Client: The target is a YCII-related domain-containing protein from Chitinibacteraceae: MRYIVRFHDRPDTAALRHEVLAAHLAWLEQHRDQVLVAGSLWPEAAERAEGGLWIVEADSEAAIRDWMQTDPFWTCGLRASVEIFRWRKAFPERNVAV

The starting nanobody, numbered sequentially along its chain, is: QVKLQESGGGLVQPGGSLRLSCASSVPITSFFAMGWYRQAPGKQRELVAGIESNGGLAYADSVKGRFTISRDDAKNTVFLQMNSLTTEDTAVYYCNAPRLAGGGIQEYWGQGTQVTVSS

This is the structural model for those sequences.
């Protein structure tokens, strides 16, 4: 089942994010079968990321909440909150490289 | 083999300026981030400034407004402009760059350059 996971970051965390980024990217590589797409969210005028977005394949929201807790961005305290939604394509046959 | 080489350290008086350079033997566009760390005697190494390939910037609170990180992709070099130096900035400064290689994350470090702020 496909999900969207949206993170909101705590303020004043750019240095923390930089220090943890390598570990986070390594974690994403290890979970590439679940976290199919990952990226940072930038408000239009922002000079830094203020959140993250994943496209996830998982059995349930509860499963996502369970394994996401080992993400270094989560364990270091960068993320203030998370929202998880089921997601479906409007055009099921359309495939776009993202 | 990836090599990072720092230069530009030295002795400077308080209030002075220095510009550090970190030259890479490979295109710096191959790294997802680059950063400057420093370590004073008896202290832990700390992040000074970082720049991500997507343009994100990070600064330690103690250097914000005084130091500026930048990159020149054509020269495969990252820079740290250090202004308004104080004795608390005395440390060995290290360049760091991680990338994806061989199915994992590989981190590279320079040998370090000494910065000494003394009257």
């Amino acid at each position: 089942m496909r999900y969207i996971v949206r993170f909101h970051d705590r303020p004043d965390t750019a240095a923390l994010r930089h220090e943890v980024l390598a570990a986070h990217l390594a974690w994403l590589e290890q979970h590439r079968d679940q976290v199919l797409v990952a990226g940072s969210l930038w408000p239009e005028a922002a000079e830094r990321a203020e959140g993250g977005l994943w496209i996830v394949e998982a059995d349930s929201e509860a499963a996502i909440r369970d394994w996401m807790q080992t993400d270094p961005f989560w364990t270091c305290g960068l993320r203030a909150s998370v929202e998880i939604f089921r997601w479906r394509k409007a055009f099921p046959e359309r495939n776009v490289a993202v | 083999q990836v090599k990072l080489q720092e230069s530009g350290g030295g002795l400077v008086q308080p209030g002075g300026s220095l510009r550090l350079s970190c030259a890479s033997s490979v295109p710096i566009t191959s790294f997802f981030a680059m950063g400057w760390y420093r370590q004073a005697p008896g202290k832990q190494r700390e992040l000074v400034a970082g720049i991500e390939s997507n343009g994100g910037l990070a600064y330690a609170d103690s250097v914000k407004g005084r130091f500026t990180i930048s990159r020149d992709d054509a020269k495969n070099t990252v820079f740290l402009q250090m202004n308004s130096l104080t004795t608390e900035d005395t440390a060995v400064y290290y360049c760091n760059a991680p990338r994806l290689a061989g199915g994992g994350i590989q981190e590279y470090w320079g040998q370090g350059t000494q910065v000494t702020v003394s009257s």

Consultant: Every structure and outcome here is a computed prediction, with no binding measured.

Client: The first step is A33G+N54D+G56A. In CDR1, Ala33 grazes target His18 and Leu21. In CDR2, Asn54 rests on target Trp42, and Gly56 brushes Trp42 and Glu47. Does this damage binding?

Consultant: It does; predicted binding suffers. Asp54 gains a salt bridge to target Arg17 and a hydrogen bond to Ser40, and Ala56 meets Trp42. But binder Glu52 loses its own bridge to Arg17, hydrogen-bonding to His18 instead, and Gly33 loses touch. The two acids may compete for one arginine.

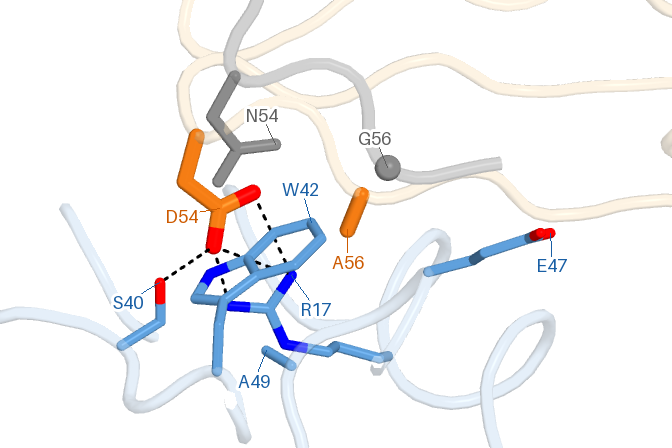
N54D and G56A near target Arg17, Ser40 and Trp42, with old side chains gray, new ones orange and target residues blue. Dashes in these pictures mark polar contacts in a single prediction; some don't hold up in repeat predictions, and the text doesn't count them.

Client: CDR2's Ala58 sits against target Ala14 and His18. Does A58K retain, exceed or fall short of the running best's binding?

Consultant: It falls far short in the prediction, with no reliable docking. A long, charged lysine probably cannot fit where a methyl group meets the helix.

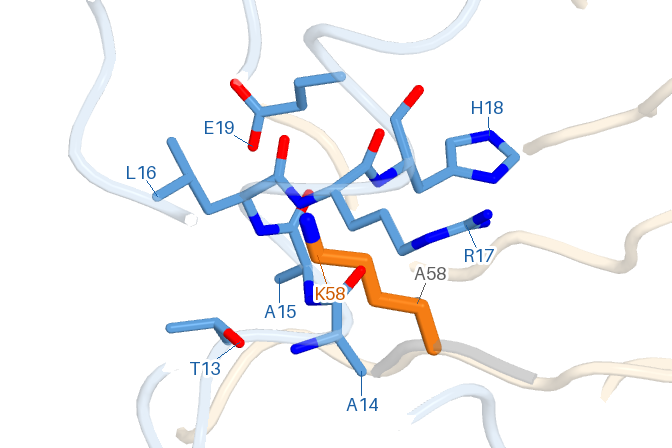
A58K laid onto the earlier pose, near target Ala14 and His18.

Client: Glu52 bridges to target Arg17 and leans on Leu21. Is the E52Y variant a weaker or stronger partner?

Consultant: Much weaker, it appears, as the model finds no convincing complex. Tyrosine removes the negative charge facing Arg17 and adds bulk, and either could be responsible.

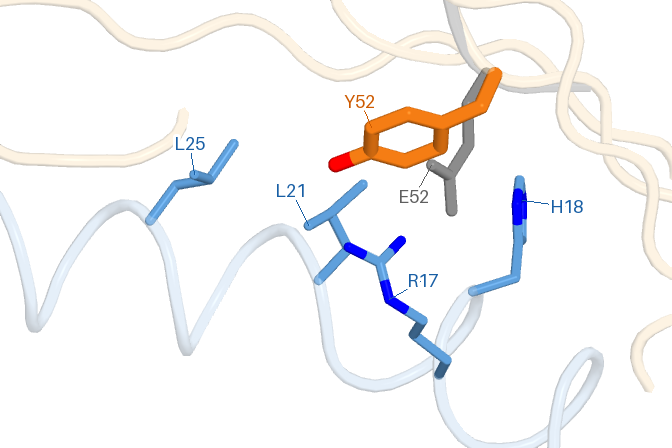
E52Y laid onto the earlier pose, near target Arg17 and Leu21.

Client: E52Y+Y59M+I105V also changes CDR2's Tyr59, which grazes target Ala15, and CDR3's Ile105, which lies against Ala22 and Ala26. Would it be expected to raise or lower binding?

Consultant: Lower it sharply, most likely. The placement is again uncertain. E52Y does that alone, so we learn little about its companions.

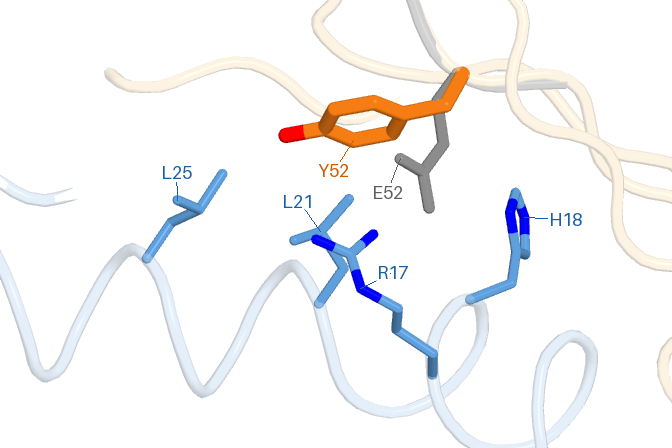
E52Y laid onto the earlier pose, beside target Arg17, His18 and Leu21.

Client: E52R+Y59F+L100V replaces the same glutamate and tyrosine, plus CDR3's Leu100, which has no lasting contact. Is binding preserved, improved or reduced?

Consultant: Greatly reduced, the model suggests, with no dependable arrangement. Arg52 would face target Arg17, so repulsion is plausible, though this substitution isn't isolated.

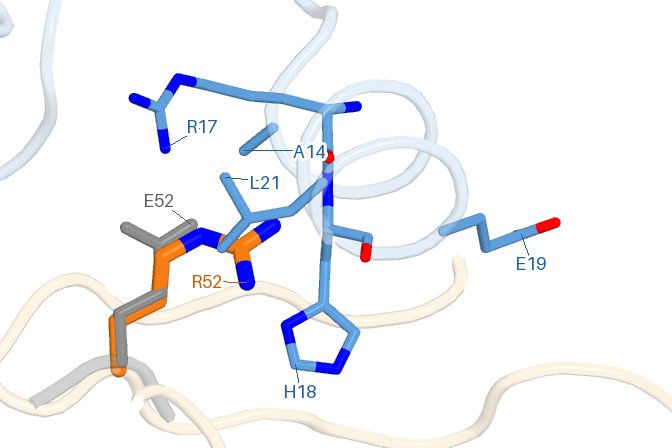
E52R laid onto the earlier pose, near target Arg17 and Leu21.

Client: CDR3's Gly104 and Gln106 have no regular hold on the target. If the binder carried E52Y+G104A+Q106V, again replacing Arg17's partner, would binding get stronger?

Consultant: No, it is predicted to weaken greatly. No credible complex emerges, so the loop substitutions apparently cannot make up for losing Glu52.

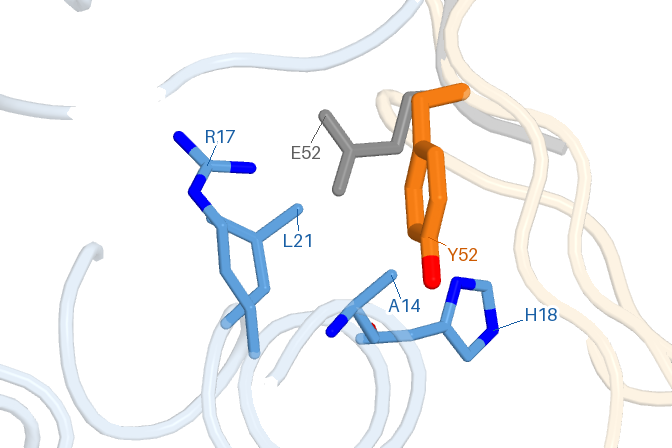
E52Y laid onto the earlier pose, among target Ala14, Arg17, His18 and Leu21.

Client: CDR1's Phe32 covers target Leu21, Ala22 and Leu25, while Tyr59 skims Ala15. Does F32L+Y59D damage binding?

Consultant: It doesn't; predicted binding is stable. Leu32 keeps Ala22 and Leu25 but loses Leu21, binder Pro98 settles against Ala22, and Asp59 forms a salt bridge with target Arg48. Gains and losses may cancel, and the running best remains the starting design.

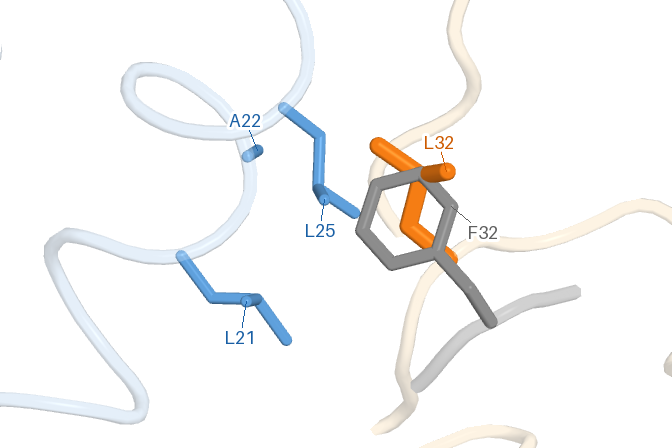
F32L beside target Leu21, Ala22 and Leu25.

Client: In CDR3, Gly104 makes no lasting contact and Glu107 only brushes target Ala22. Does G104K+E107Q retain, exceed or fall short of the running best's binding?

Consultant: It exceeds it in the prediction and becomes the running best. The contacts don't explain why, since Lys104 stays clear and Gln107 still only brushes Ala22. A more positive loop might suit a helix bearing target Glu19 and Glu29, but that is conjecture.

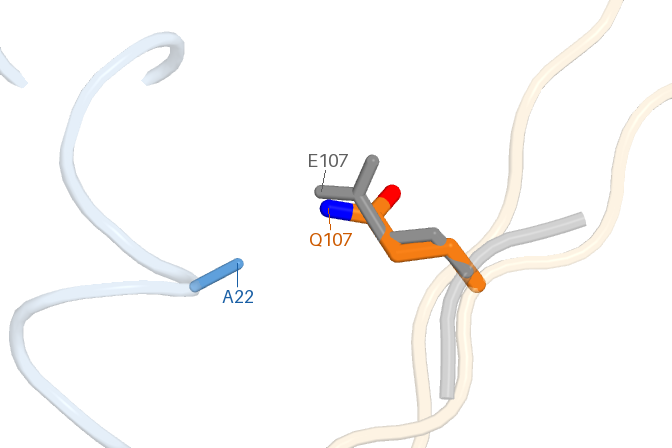
E107Q near target Ala22.

Client: Gly56 lightly touches target Trp42 and Glu47, and Tyr59 grazes Ala15. Is the G56P+Y59D variant a weaker or stronger partner?

Consultant: Weaker, it appears. Pro56 meets Trp42 and Asp59 bridges to target Arg48, but binder Ala58 loses Ala14. Y59D featured in a neutral step, so I suspect proline strains CDR2. Both variants replacing this flexible glycine fare worse, though neither isolates it.

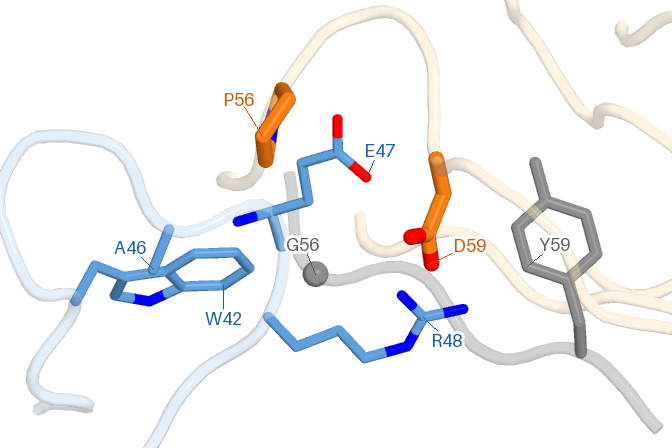
G56P and Y59D near target Trp42, Glu47 and Arg48, with the old binder laid onto the new pose.

Client: A33G+E52Y+G102R alters the alanine near target His18 and Leu21, the glutamate paired with Arg17, and a CDR3 glycine without steady contacts. Should it raise or lower binding?

Consultant: Lower it greatly, most likely. The model cannot place this binder with confidence, and E52Y is probably explanation enough.

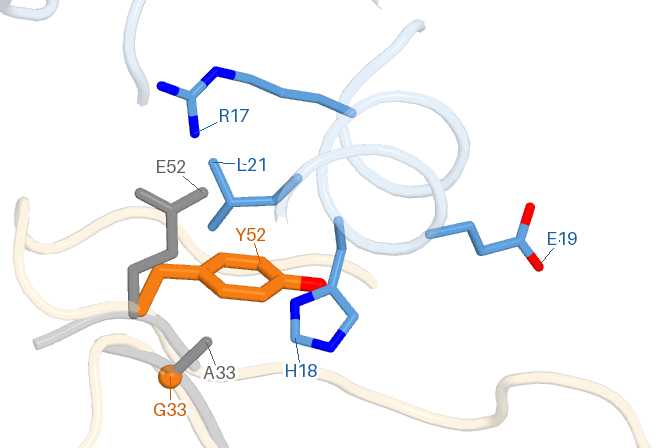
E52Y and A33G laid onto the earlier pose, near target Arg17, His18 and Leu21.

Client: CDR3's Pro98 has no consistent contact in the running best. Is binding preserved, improved or reduced following P98F?

Consultant: Improved, by prediction, so P98F is carried forward. Phe98 lies against target Ala22, and binder Glu52 gains a hydrogen bond to His18. The larger ring probably covers hydrophobic helix surface that proline reaches poorly.

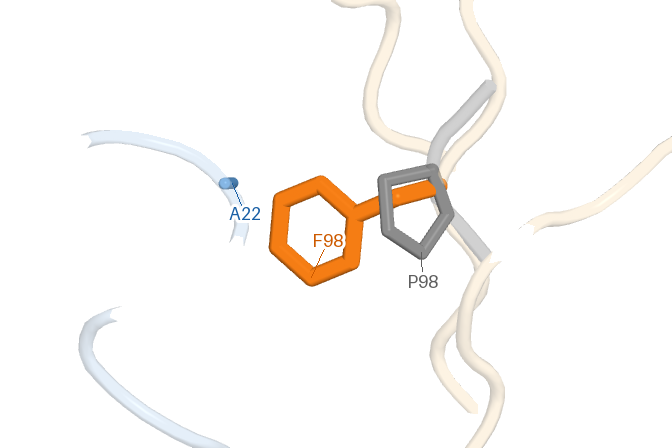
P98F beside target Ala22.

Client: CDR2's Gly50 just reaches target His18. If the binder carried G50H, would binding get stronger?

Consultant: No, it is expected to weaken drastically, with no trustworthy docking. The absence of a side chain probably leaves room for His18, which a second ring would crowd.

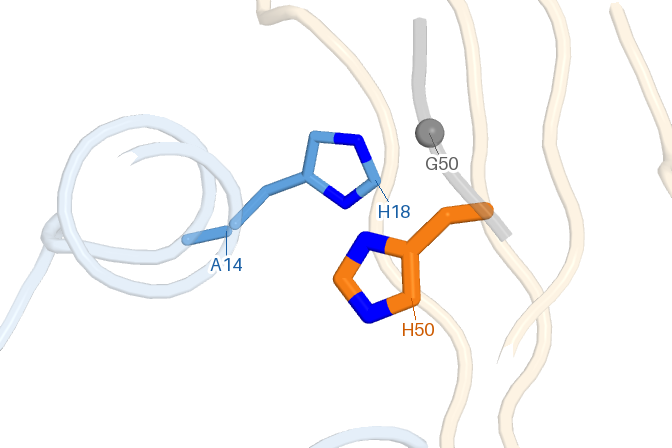
G50H laid onto the earlier pose, near target Ala14 and His18.

Client: Ala33 grazes target His18 and Leu21, and Phe98 rests on Ala22. Does A33G+F98P damage binding?

Consultant: It does; modelled binding suffers. Pro98 still touches Ala22, but Gly33 has no regular contact and binder Glu52 loses its hydrogen bond to His18. Undoing P98F plausibly accounts for this, although losing the alanine's methyl may contribute.

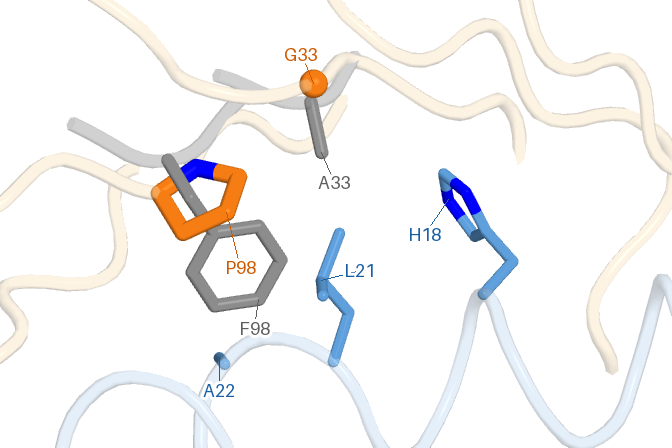
F98P and A33G near target His18, Leu21 and Ala22.

Client: Phe32 covers target Leu21, Ala22 and Leu25, CDR2's Leu57 skims Ala14, and CDR3's Gly103 skims Glu29. Does F32I+L57I+G103H retain, exceed or fall short of the running best's binding?

Consultant: It exceeds it in the model, and all three are kept. His103 hydrogen-bonds to target Glu29 and nestles against it and Arg32. Ile32 holds only Leu25, binder Phe98 extends to Leu21, and Ile57 loses touch. The Glu52–His18 hydrogen bond and Ala58's contact with His18 disappear. Histidine's new polar contact may outweigh those losses, but the credit can't be divided.

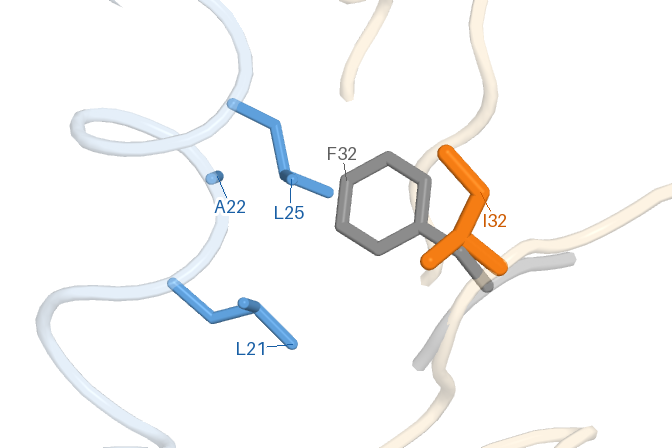
F32I beside target Leu21, Ala22 and Leu25.

Client: Phe98 now spans target Leu21, Ala22 and Leu25, while His103 engages Glu29 and Arg32. Is the F98P+H103G variant a weaker or stronger partner?

Consultant: Weaker, it appears. Pro98 keeps only Ala22, and Gly103 merely brushes Ala26, Glu29 and Gln30. Binder Ile32 spreads onto Leu21 and Ala22, Leu100 shifts from Glu29 to Leu25, and Ile105 loses Leu25. That reshuffling seemingly cannot replace the two rings, whose individual shares remain unclear here.

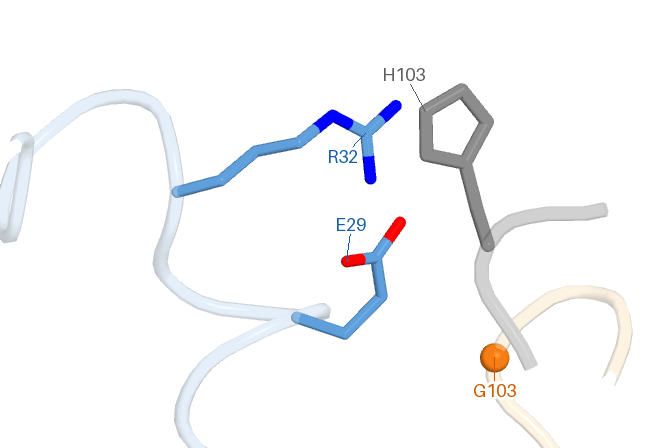
H103G near target Glu29 and Arg32.

Client: CDR1's Met34 lightly touches target His18. Would M34S be expected to raise or lower binding?

Consultant: Neither; it would likely leave binding unchanged. Ser34 touches His18 just as lightly, suggesting this side chain adds little to the interface. The running best keeps methionine.

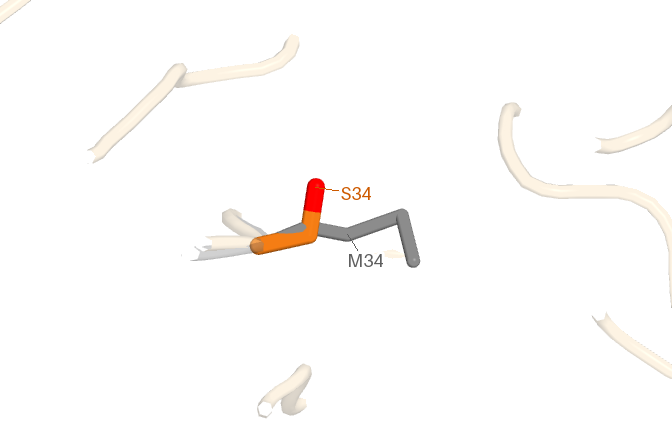
M34S, with no target residue close enough to be drawn.

Client: Which design comes out best overall?

Consultant: The one carrying F32I+L57I+P98F+G103H+G104K+E107Q, with a confidently modelled interface and far better predicted binding than the start: QVKLQESGGGLVQPGGSLRLSCASSVPITSFIAMGWYRQAPGKQRELVAGIESNGGIAYADSVKGRFTISRDDAKNTVFLQMNSLTTEDTAVYYCNAFRLAGHKIQQYWGQGTQVTVSS

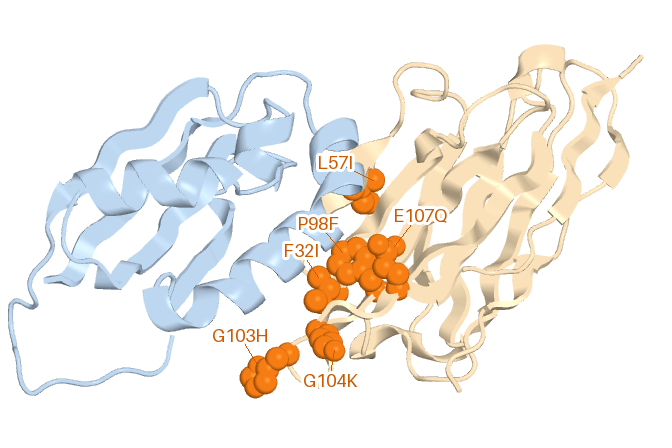
The final complex, with the target pale blue, the binder pale orange and side chains that differ from the start as orange spheres.

Client: What does this target want from a binder?

Consultant: The predictions favor a binder that follows the target's helical surface from Ala14 to Arg32. At one end, binder Glu52 supplies the negative charge for Arg17, framework Leu47 lies against Ala15, His18 and Glu19, and little Ala58 fits beside Ala14. In the middle, target Leu21, Ala22, Leu25 and Ala26 suit hydrophobic side chains, here Phe98, Ile32 and Ile105. At the far end, a hydrogen-bonding ring such as His103 suits Glu29 and Arg32, with binder Leu100 alongside. Lys104 with Gln107 is also favored, for reasons the contacts leave open.

The predictions argue most strongly against replacing Glu52 or putting bulk at binder positions 50 and 58. More tentatively, they favor keeping Ala33 and Gly56 and avoiding a rival acid at 54. An extra salt bridge is no guarantee of better predicted binding when existing contacts are lost along the way.